# Changes to an antibody Fv against a DUF7683 domain-containing protein

The target is a DUF7683 domain-containing protein from the Rhizobium/Agrobacterium group.

Target sequence: MQKVERYIASFEKTGSRLLIKKVRIPGDDLEYLKTIFAVKDDDPCMYDYYDLTEDLAEKLIERYGFEFSFSEFDYALGAEAV

Starting Fv: VH: DVQLQESGPGLVKPSQSLSLTCSVTGYSITSGDRWNWIRQFPGNKLEWMGYINLVGKTYYNPSLKNRVSITRDTSKNQFFLKLNSVTAEDTARYYCTRLHFRILYWGQGTLVTVSA VL: DIVMTQSQKFMSTSVGDRVSITCKASQNVNNYLAWYQQKPGQSPKLLIYSASTRYTGVPDRFTGSGSGTDFTLTINNMKSEDLADYFCQQSATTPLTFGAGTKLELK

Predicted starting complex, target first:
């Protein structure tokens, strides 16, 4: 069966928005993520990228202990089949 | 660098099926992007046909009334378009595209002419 | 379906002019709006995404503005290489939909 991993991707703010880093979200936490992101109607499993705002980042810091530098990077929630 | 390249027959007879391949290099089609087919008619009108996602689930434009099928082969990093029961009105340049984040990346496009 | 309307099919312009191309969505697309340039025989080239963010390598004479339903692509100091078709496109929901395009022509 196809497994899906979720992660927070870091992107450069300039140019082509190069993907710099992925930090895996541990476990199967889709239901929690759906409580904090505005999920698109046509993407109920959150397979698209979703922008991470500073307000949302505070929630992810509290739950997962991630570190963010919004002065240097943009961030998004992403998914990948493994 | 990610590249998308369309291939397939350029001429299809009416009532037959149109079949195209998108070959993707530099990035896995099992990533969280949407892998689309978009066509451009004579006169430049663009129509989104549908996409296949990272787990192989498909979504289609209702305007195509179930004539469209999108499939993939992850071992070759390819996805495919099949359009059934074609008519001259299906003559268009067909593009495979990648929706990554908010950016739509385009292949070079391939012209398909539907003619007797 | 969200209908994307570009009310002008053609626009006559001169080198050095400021040109504004409009696009209206039939319902709110927030900032899920992109602008493309297309020249004959080529695939569409991304100019602007998220309504106002320039893609890499796009000259700063191209600016996007607007949100919600009303959007504008502005070309300052028009150059001959800017003669092309310009399309808007929404990605707020499926189906993805496109404007019919605006073709810039020399006076």
């Amino acid at each position: 069966m196809q497994k899906v991993e979720r992660y927070i991707a870091s992107f450069e703010k300039t140019g082509s928005r190069l993907l710099i880093k992925k930090v895996r979200i541990p476990g199967d936490d889709l239901e929690y993520l759906k409580t904090i992101f505005a999920v698109k109607d046509d993407d109920p499993c959150m397979y698209d990228y979703y922008d991470l705002t500073e307000d949302l980042a505070e929630k992810l810091i509290e739950r997962y202990g991630f570190e963010f530098s919004f002065s240097e990077f943009d961030y998004a929630l992403g998914a990948e089949a493994v | 660098d990610v590249q998308l390249q369309e291939s397939g027959p350029g001429l299809v007879k009416p009532s037959q099926s149109l079949s195209l391949t998108c070959s993707v290099t530099g990035y896995s089609i099992t990533s969280g992007d949407r892998w689309n087919w978009i066509r451009q008619f004579p006169g430049n009108k663009l129509e989104w046909m549908g996409y296949i996602n990272l787990v192989g689930k498909t979504y289609y434009n209702p305007s195509l009334k179930n004539r469209v099928s999108i499939t993939r082969d992850t071992s070759k990093n390819q996805f495919f378009l099949k359009l059934n029961s074609v008519t001259a009105e299906d003559t268009a340049r067909y593009y495979c595209t990648r929706l990554h984040f908010r950016i739509l990346y385009w292949g070079q496009g391939t012209l398909v002419t539907v003619s007797a | 379906d969200i209908v994307m309307t570009q009310s002008q099919k053609f626009m006559s312009t001169s080198v050095g002019d400021r040109v504004s191309i409009t696009c209206k969505a039939s319902q709110n697309v927030n900032n899920y709006l992109a602008w493309y340039q297309q020249k004959p025989g080529q695939s569409p080239k991304l100019l602007i995404y998220s309504a106002s963010t320039r893609y890499t390598g796009v000259p700063d004479r191209f600016t996007g503005s607007g949100s919600g339903t009303d959007f504008t692509l502005t070309i300052n100091n028009m150059k001959s290489e800017d003669l092309a078709d310009y399309f808007c496109q929404q990605s707020a929901t499926t189906p993805l939909t496109f404007g019919a395009g605006t073709k810039l022509e020399l006076k």

All structures and effects on binding are computed rather than measured, and reflect how a structure prediction model judges each interface.

## H:R34T

Replacing H:Arg34 in CDR-H1 with threonine leaves the predicted stability of the complex about the same (H: and L: mark the binder's heavy and light chains, each numbered sequentially). Arginine forms salt bridges with target Asp42 and Asp48, near the like-charged Lys40, whereas threonine makes no lasting contact. New contacts elsewhere, including a hydrogen bond from H:Asp33 to target Tyr49, may compensate. The starting Fv remains the reference, the best design so far, on which each mutant is built and against which it is judged.

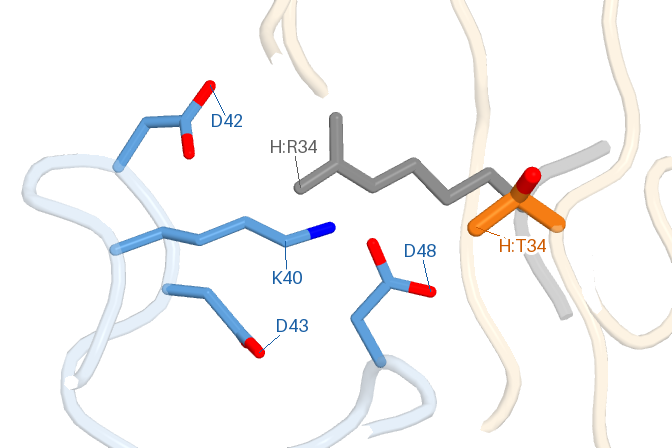
H:R34T, with the old side chain in gray, the new one in orange, and target Lys40, Asp42, Asp43 and Asp48 in blue. In every panel, a dashed line is a polar contact in that particular model; the description keeps to bonds found in a majority of the models.

## L:Y49W

Tryptophan in place of the framework residue L:Tyr49 is predicted to be neutral. The larger ring keeps the packing against target Arg17, reaches Gly15 and hydrogen bonds to its backbone. These additions bring no evident benefit, and the change is dropped.

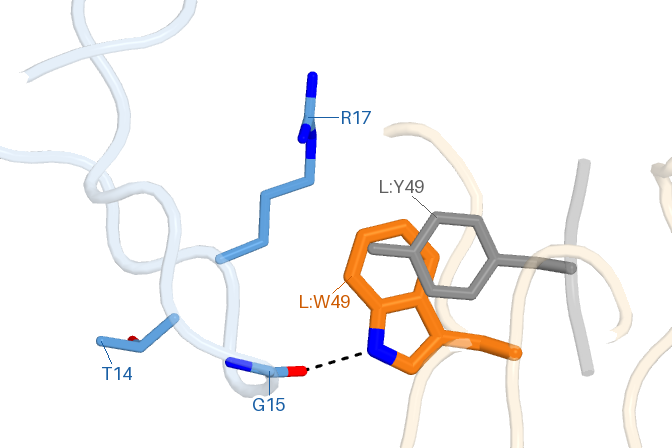
L:Y49W beside target Thr14, Gly15 and Arg17.

## H:G32T

Changing H:Gly32 in CDR-H1 to threonine has no appreciable effect on predicted stability. Glycine offers only a main-chain hydrogen bond with target Ala79. Threonine retains it, adds hydrogen bonds to the backbone of target Tyr47 and Ala79, and rests against Asp48 and Tyr49. The contacts do not explain the lack of gain, and the reference stands.

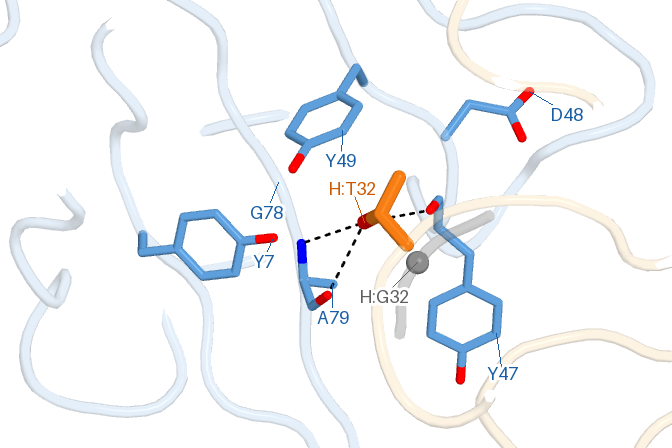
H:G32T among target Tyr47, Asp48, Tyr49 and Ala79.

## H:Y27L

Leucine at H:Tyr27 in CDR-H1 is predicted neither to stabilize nor to destabilize the complex. The tyrosine only grazes target Tyr49, and leucine has no persistent partner, so there is probably little to lose here. Tyrosine stays.

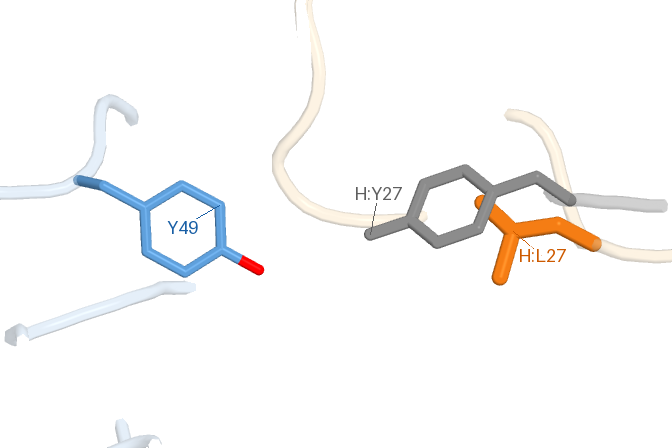
H:Y27L shown with target Tyr49.

## H:G32S

Serine in place of H:Gly32 is predicted to stabilize the complex strongly, and this mutant becomes the reference. The main-chain bond with target Ala79 persists, while the hydroxyl bonds to the backbone of Tyr47 and Ala79. Serine also lies against target Tyr49, which gains a hydrogen bond from H:Tyr27.

A small hydroxyl side chain seems well suited to satisfying these backbone groups. Threonine makes similar bonds without the benefit, however. Its extra methyl group may carry a steric cost, but the contacts do not establish this.

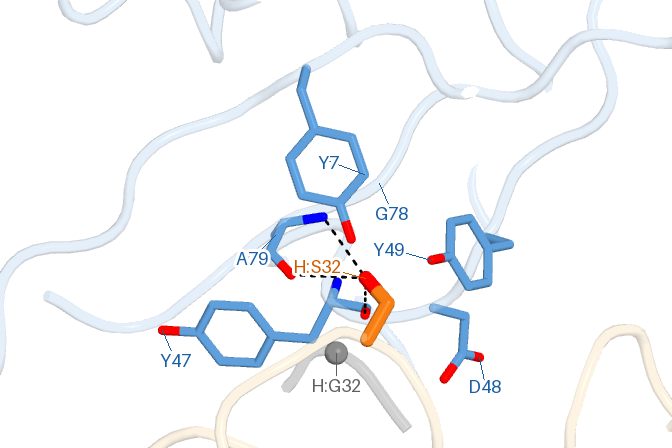
H:G32S with target Tyr47, Tyr49, Gly78 and Ala79.

## H:S32R

A large destabilization is predicted when the new H:Ser32 becomes arginine. The mutant cannot be placed reliably on the target, so its contacts are unknown. A long, charged side chain plausibly does not fit where serine meets the target backbone, and serine is retained.

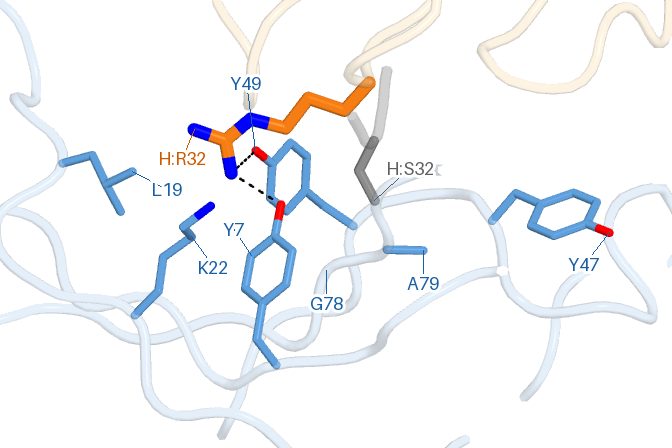
H:S32R with target Tyr7, Lys22, Tyr47, Tyr49 and Ala79.

## H:F101L

Exchanging H:Phe101 in CDR-H3 for leucine is predicted to destabilize the complex. In the reference, the ring touches target Phe11, Arg17, Tyr49, Asp51 and Ala76, while leucine reaches only Phe11 and Tyr49. The smaller side chain probably covers too little of this mixed aromatic and charged surface, and it is not kept.

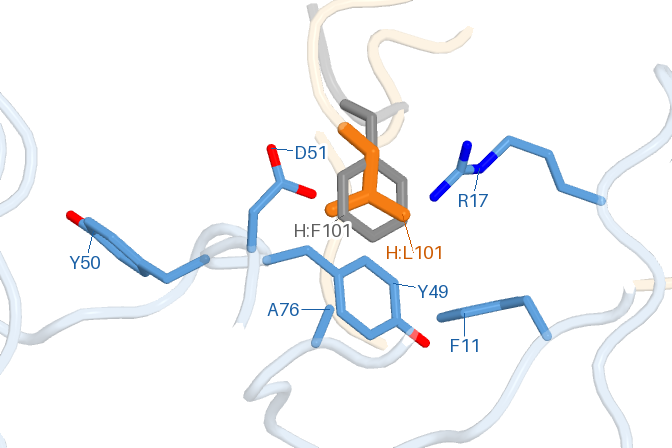
H:F101L near target Phe11, Arg17, Tyr49, Asp51 and Ala76.

## H:R34K

Lysine at H:Arg34 preserves the charge, yet is predicted to destabilize the complex markedly. It keeps the salt bridge to target Asp48 and stays close to Lys40, but loses the bridge to Asp42. The bond between H:Tyr27 and target Tyr49 also disappears. Arginine, which remains, may span both carboxylates better with its broad guanidinium group. Since threonine is tolerated in the starting Fv, this need appears to depend on the surrounding sequence.

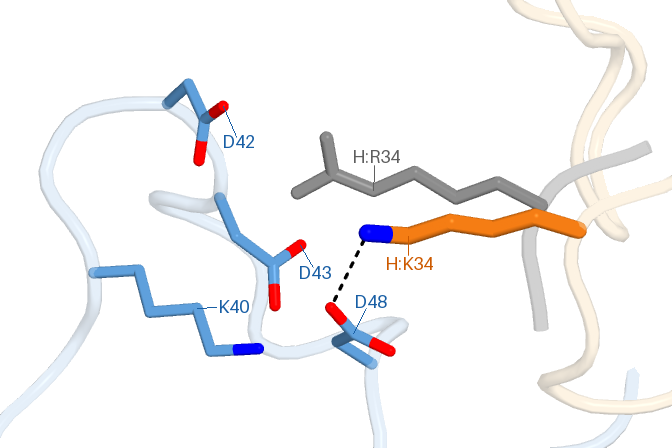
H:R34K beside target Lys40, Asp42 and Asp48.

## H:L54W

The complex is predicted to be destabilized when H:Leu54 in CDR-H2 becomes tryptophan. Leucine sits against target Tyr47, Ala79 and Glu80. Tryptophan also reaches Gln2, Val4 and Ala81, but the binder shifts. The main-chain bond to target Ala81 passes from H:Thr30 to H:Ser31, and H:Ser32 loses its bond to the target Tyr47 backbone. Disturbing CDR-H1 likely costs more than the wider packing returns, and the reference is unchanged.

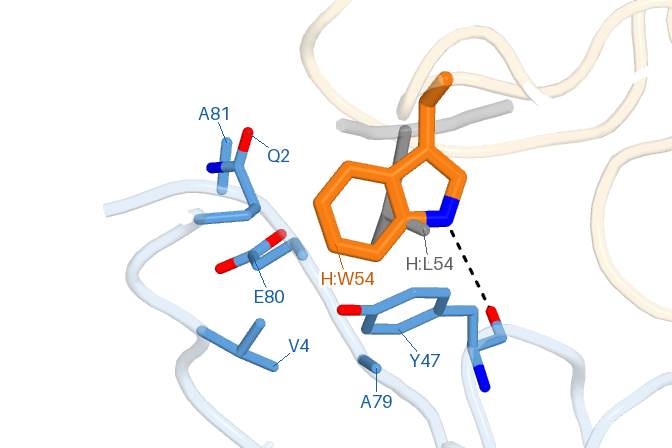
H:L54W among target Gln2, Val4, Tyr47, Ala79, Glu80 and Ala81.

## H:F101R

Arginine at H:Phe101 is predicted to stabilize the complex greatly, and joins H:G32S in the new reference. Like phenylalanine, it lies against target Phe11 and Tyr49, but it also forms a salt bridge with Asp51. This pairing of packing and charge apparently outweighs the nearness of target Arg17. Elsewhere, H:Tyr27 meets target Leu19, H:Ser31 hydrogen bonds to target Lys22, and H:Ile103 contacts target Arg17.

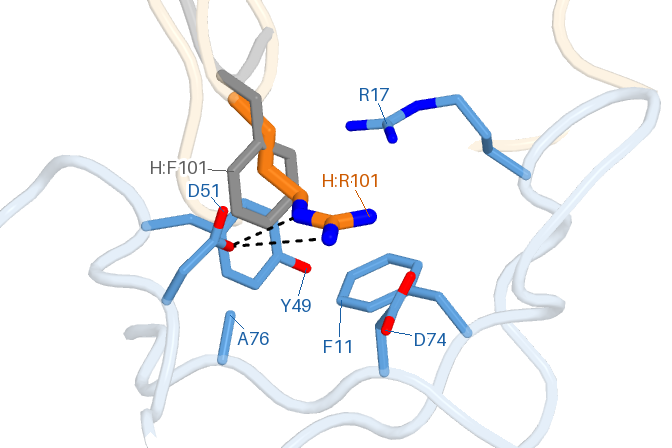
H:F101R with target Phe11, Arg17, Tyr49 and Asp51.

## H:R34V

With valine replacing H:Arg34, the prediction is a strong destabilization. The short, nonpolar side chain merely brushes target Asp48, and both salt bridges vanish, as do the CDR-H1 contacts with target Leu19 and Lys22. The contrast with the neutral threonine mutant again suggests that the later references rely on arginine more than the starting Fv does. Valine is discarded.

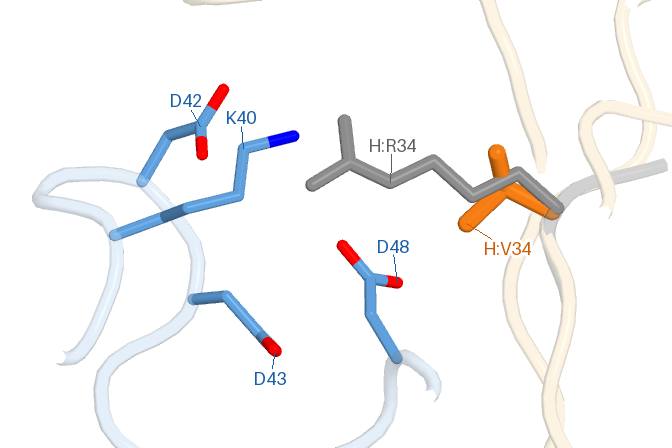
H:R34V near target Lys40, Asp42 and Asp48.

## H:S32E

Glutamate at H:Ser32 is predicted to destabilize the complex severely. It keeps the main-chain bond with target Ala79, but trades serine's side-chain bonds to the target backbone for bonds to Tyr7 and Tyr49. Neighboring CDR-H1 residues lose contacts with target Leu19, Lys22 and Tyr49. The longer side chain seems to overshoot the groups that serine satisfies, and serine stays.

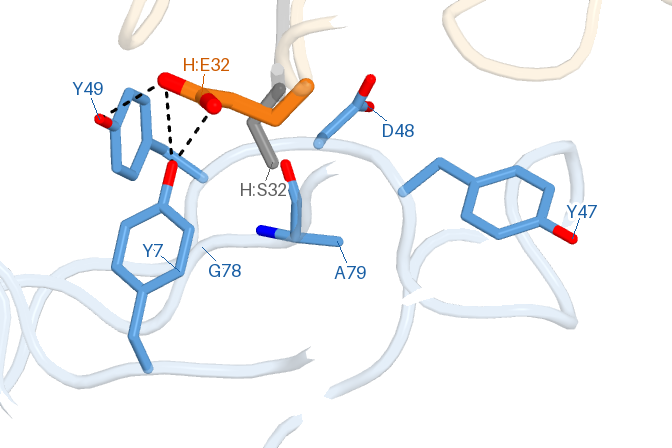
H:S32E among target Tyr7, Tyr47, Tyr49 and Ala79.

## L:Y49F

Predicted stability is essentially unchanged when L:Tyr49 becomes phenylalanine. Without the hydroxyl, the hydrogen bond that tyrosine now makes to target Arg17 gives way to packing, and H:Tyr27 loses touch with target Leu19. Both lost contacts appear dispensable here, but the change offers no gain and is not adopted.

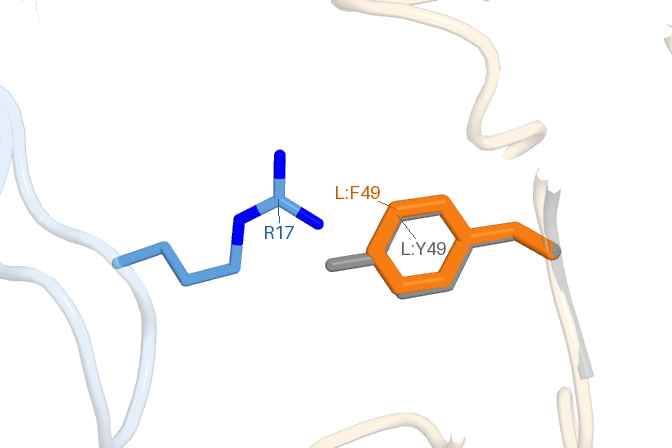
L:Y49F beside target Arg17.

## H:L54F

Phenylalanine at H:Leu54 is predicted to destabilize the complex substantially. The ring adds target Val4 and Ala81 to leucine's contacts. As with tryptophan, the main-chain bond to target Ala81 moves from H:Thr30 to H:Ser31, and H:Tyr27 loses its bond to target Tyr49. Aromatic bulk here probably pushes CDR-H1 out of its preferred alignment, and the reference keeps leucine.

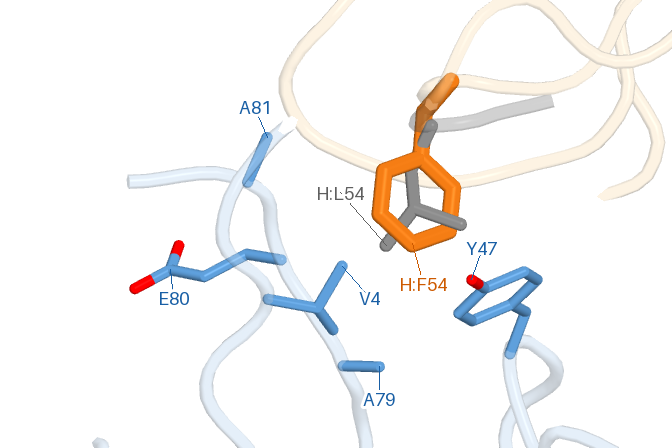
H:L54F with target Val4, Tyr47, Ala79, Glu80 and Ala81.

## H:R101P

Changing H:Arg101 to proline brings a large predicted destabilization. Proline still touches target Phe11 and Tyr49 but cannot form the salt bridge with Asp51, and H:Tyr27 and H:Ser31 lose their contacts with target Leu19, Tyr49 and Lys22. The missing charge is a likely cause, perhaps compounded by proline's constraint on the loop. Arginine is retained.

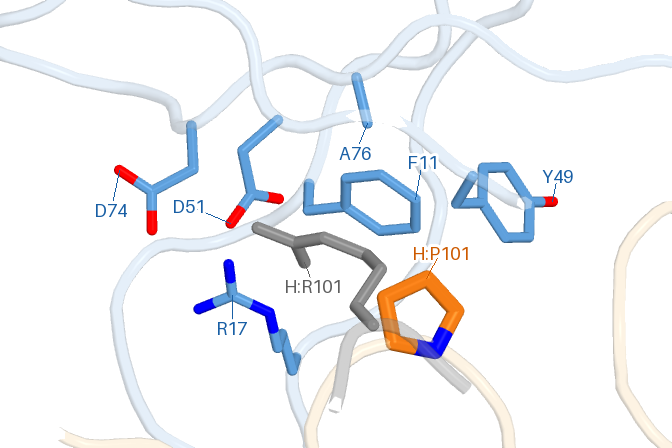
H:R101P near target Phe11, Arg17, Tyr49 and Asp51.

## H:R101N

Asparagine at H:Arg101 is predicted to destabilize the complex strongly. It keeps the packing against target Phe11 and Tyr49 and hydrogen bonds to Arg17 and Asp51, while H:Arg102 takes over the salt bridge. Even so, the same CDR-H1 contacts are lost as with proline. The charge therefore seems most useful at position 101 itself, and the reference stands.

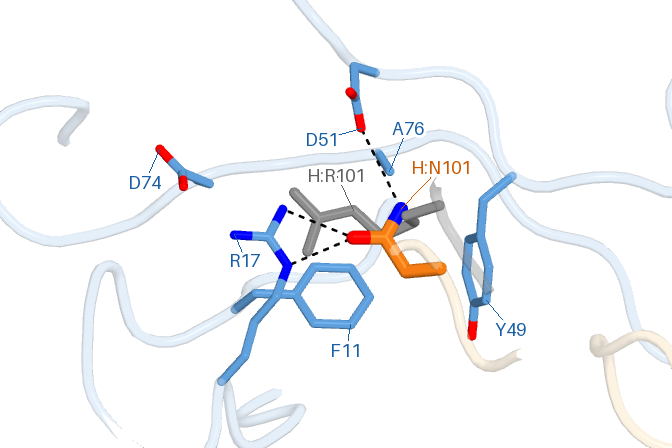
H:R101N among target Phe11, Arg17, Tyr49 and Asp51.

## The final design, H:G32S+H:F101R

The best design overall carries H:G32S+H:F101R. Its interface is modelled with confidence, and its complex is predicted to be far more stable than that of the starting Fv.

Final Fv: VH: DVQLQESGPGLVKPSQSLSLTCSVTGYSITSSDRWNWIRQFPGNKLEWMGYINLVGKTYYNPSLKNRVSITRDTSKNQFFLKLNSVTAEDTARYYCTRLHRRILYWGQGTLVTVSA VL: DIVMTQSQKFMSTSVGDRVSITCKASQNVNNYLAWYQQKPGQSPKLLIYSASTRYTGVPDRFTGSGSGTDFTLTINNMKSEDLADYFCQQSATTPLTFGAGTKLELK

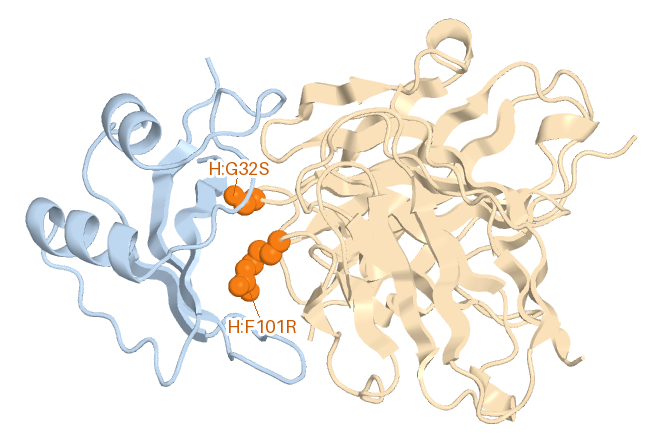
The whole final complex, with the target in pale blue, the binder in pale orange and the side chains of H:G32S+H:F101R as orange spheres.

The predictions favor a binder whose CDR-H1 pairs with the target backbone at Ala79 and Ala81, and whose CDR-H1 and CDR-H3 both engage target Tyr49. H:Ser32 supplies the preferred small, unbranched hydroxyl side chain. H:Arg101 combines packing against target Phe11 and Tyr49 with a positive charge for Asp51. H:Arg34 bridges target Asp42 and Asp48 and appears important in designs containing H:Ser32, while H:Leu54 provides a moderately sized aliphatic group against target Tyr47, Ala79 and Glu80.

The predictions disfavor long, charged side chains at H:Ser32, aromatic rings at H:Leu54, lysine or valine at H:Arg34, and shorter, uncharged residues at H:Arg101. Swapping aromatic rings at L:Tyr49 makes little difference. Extra contacts alone do not raise predicted stability, and changes that add them while disturbing CDR-H1 are best avoided.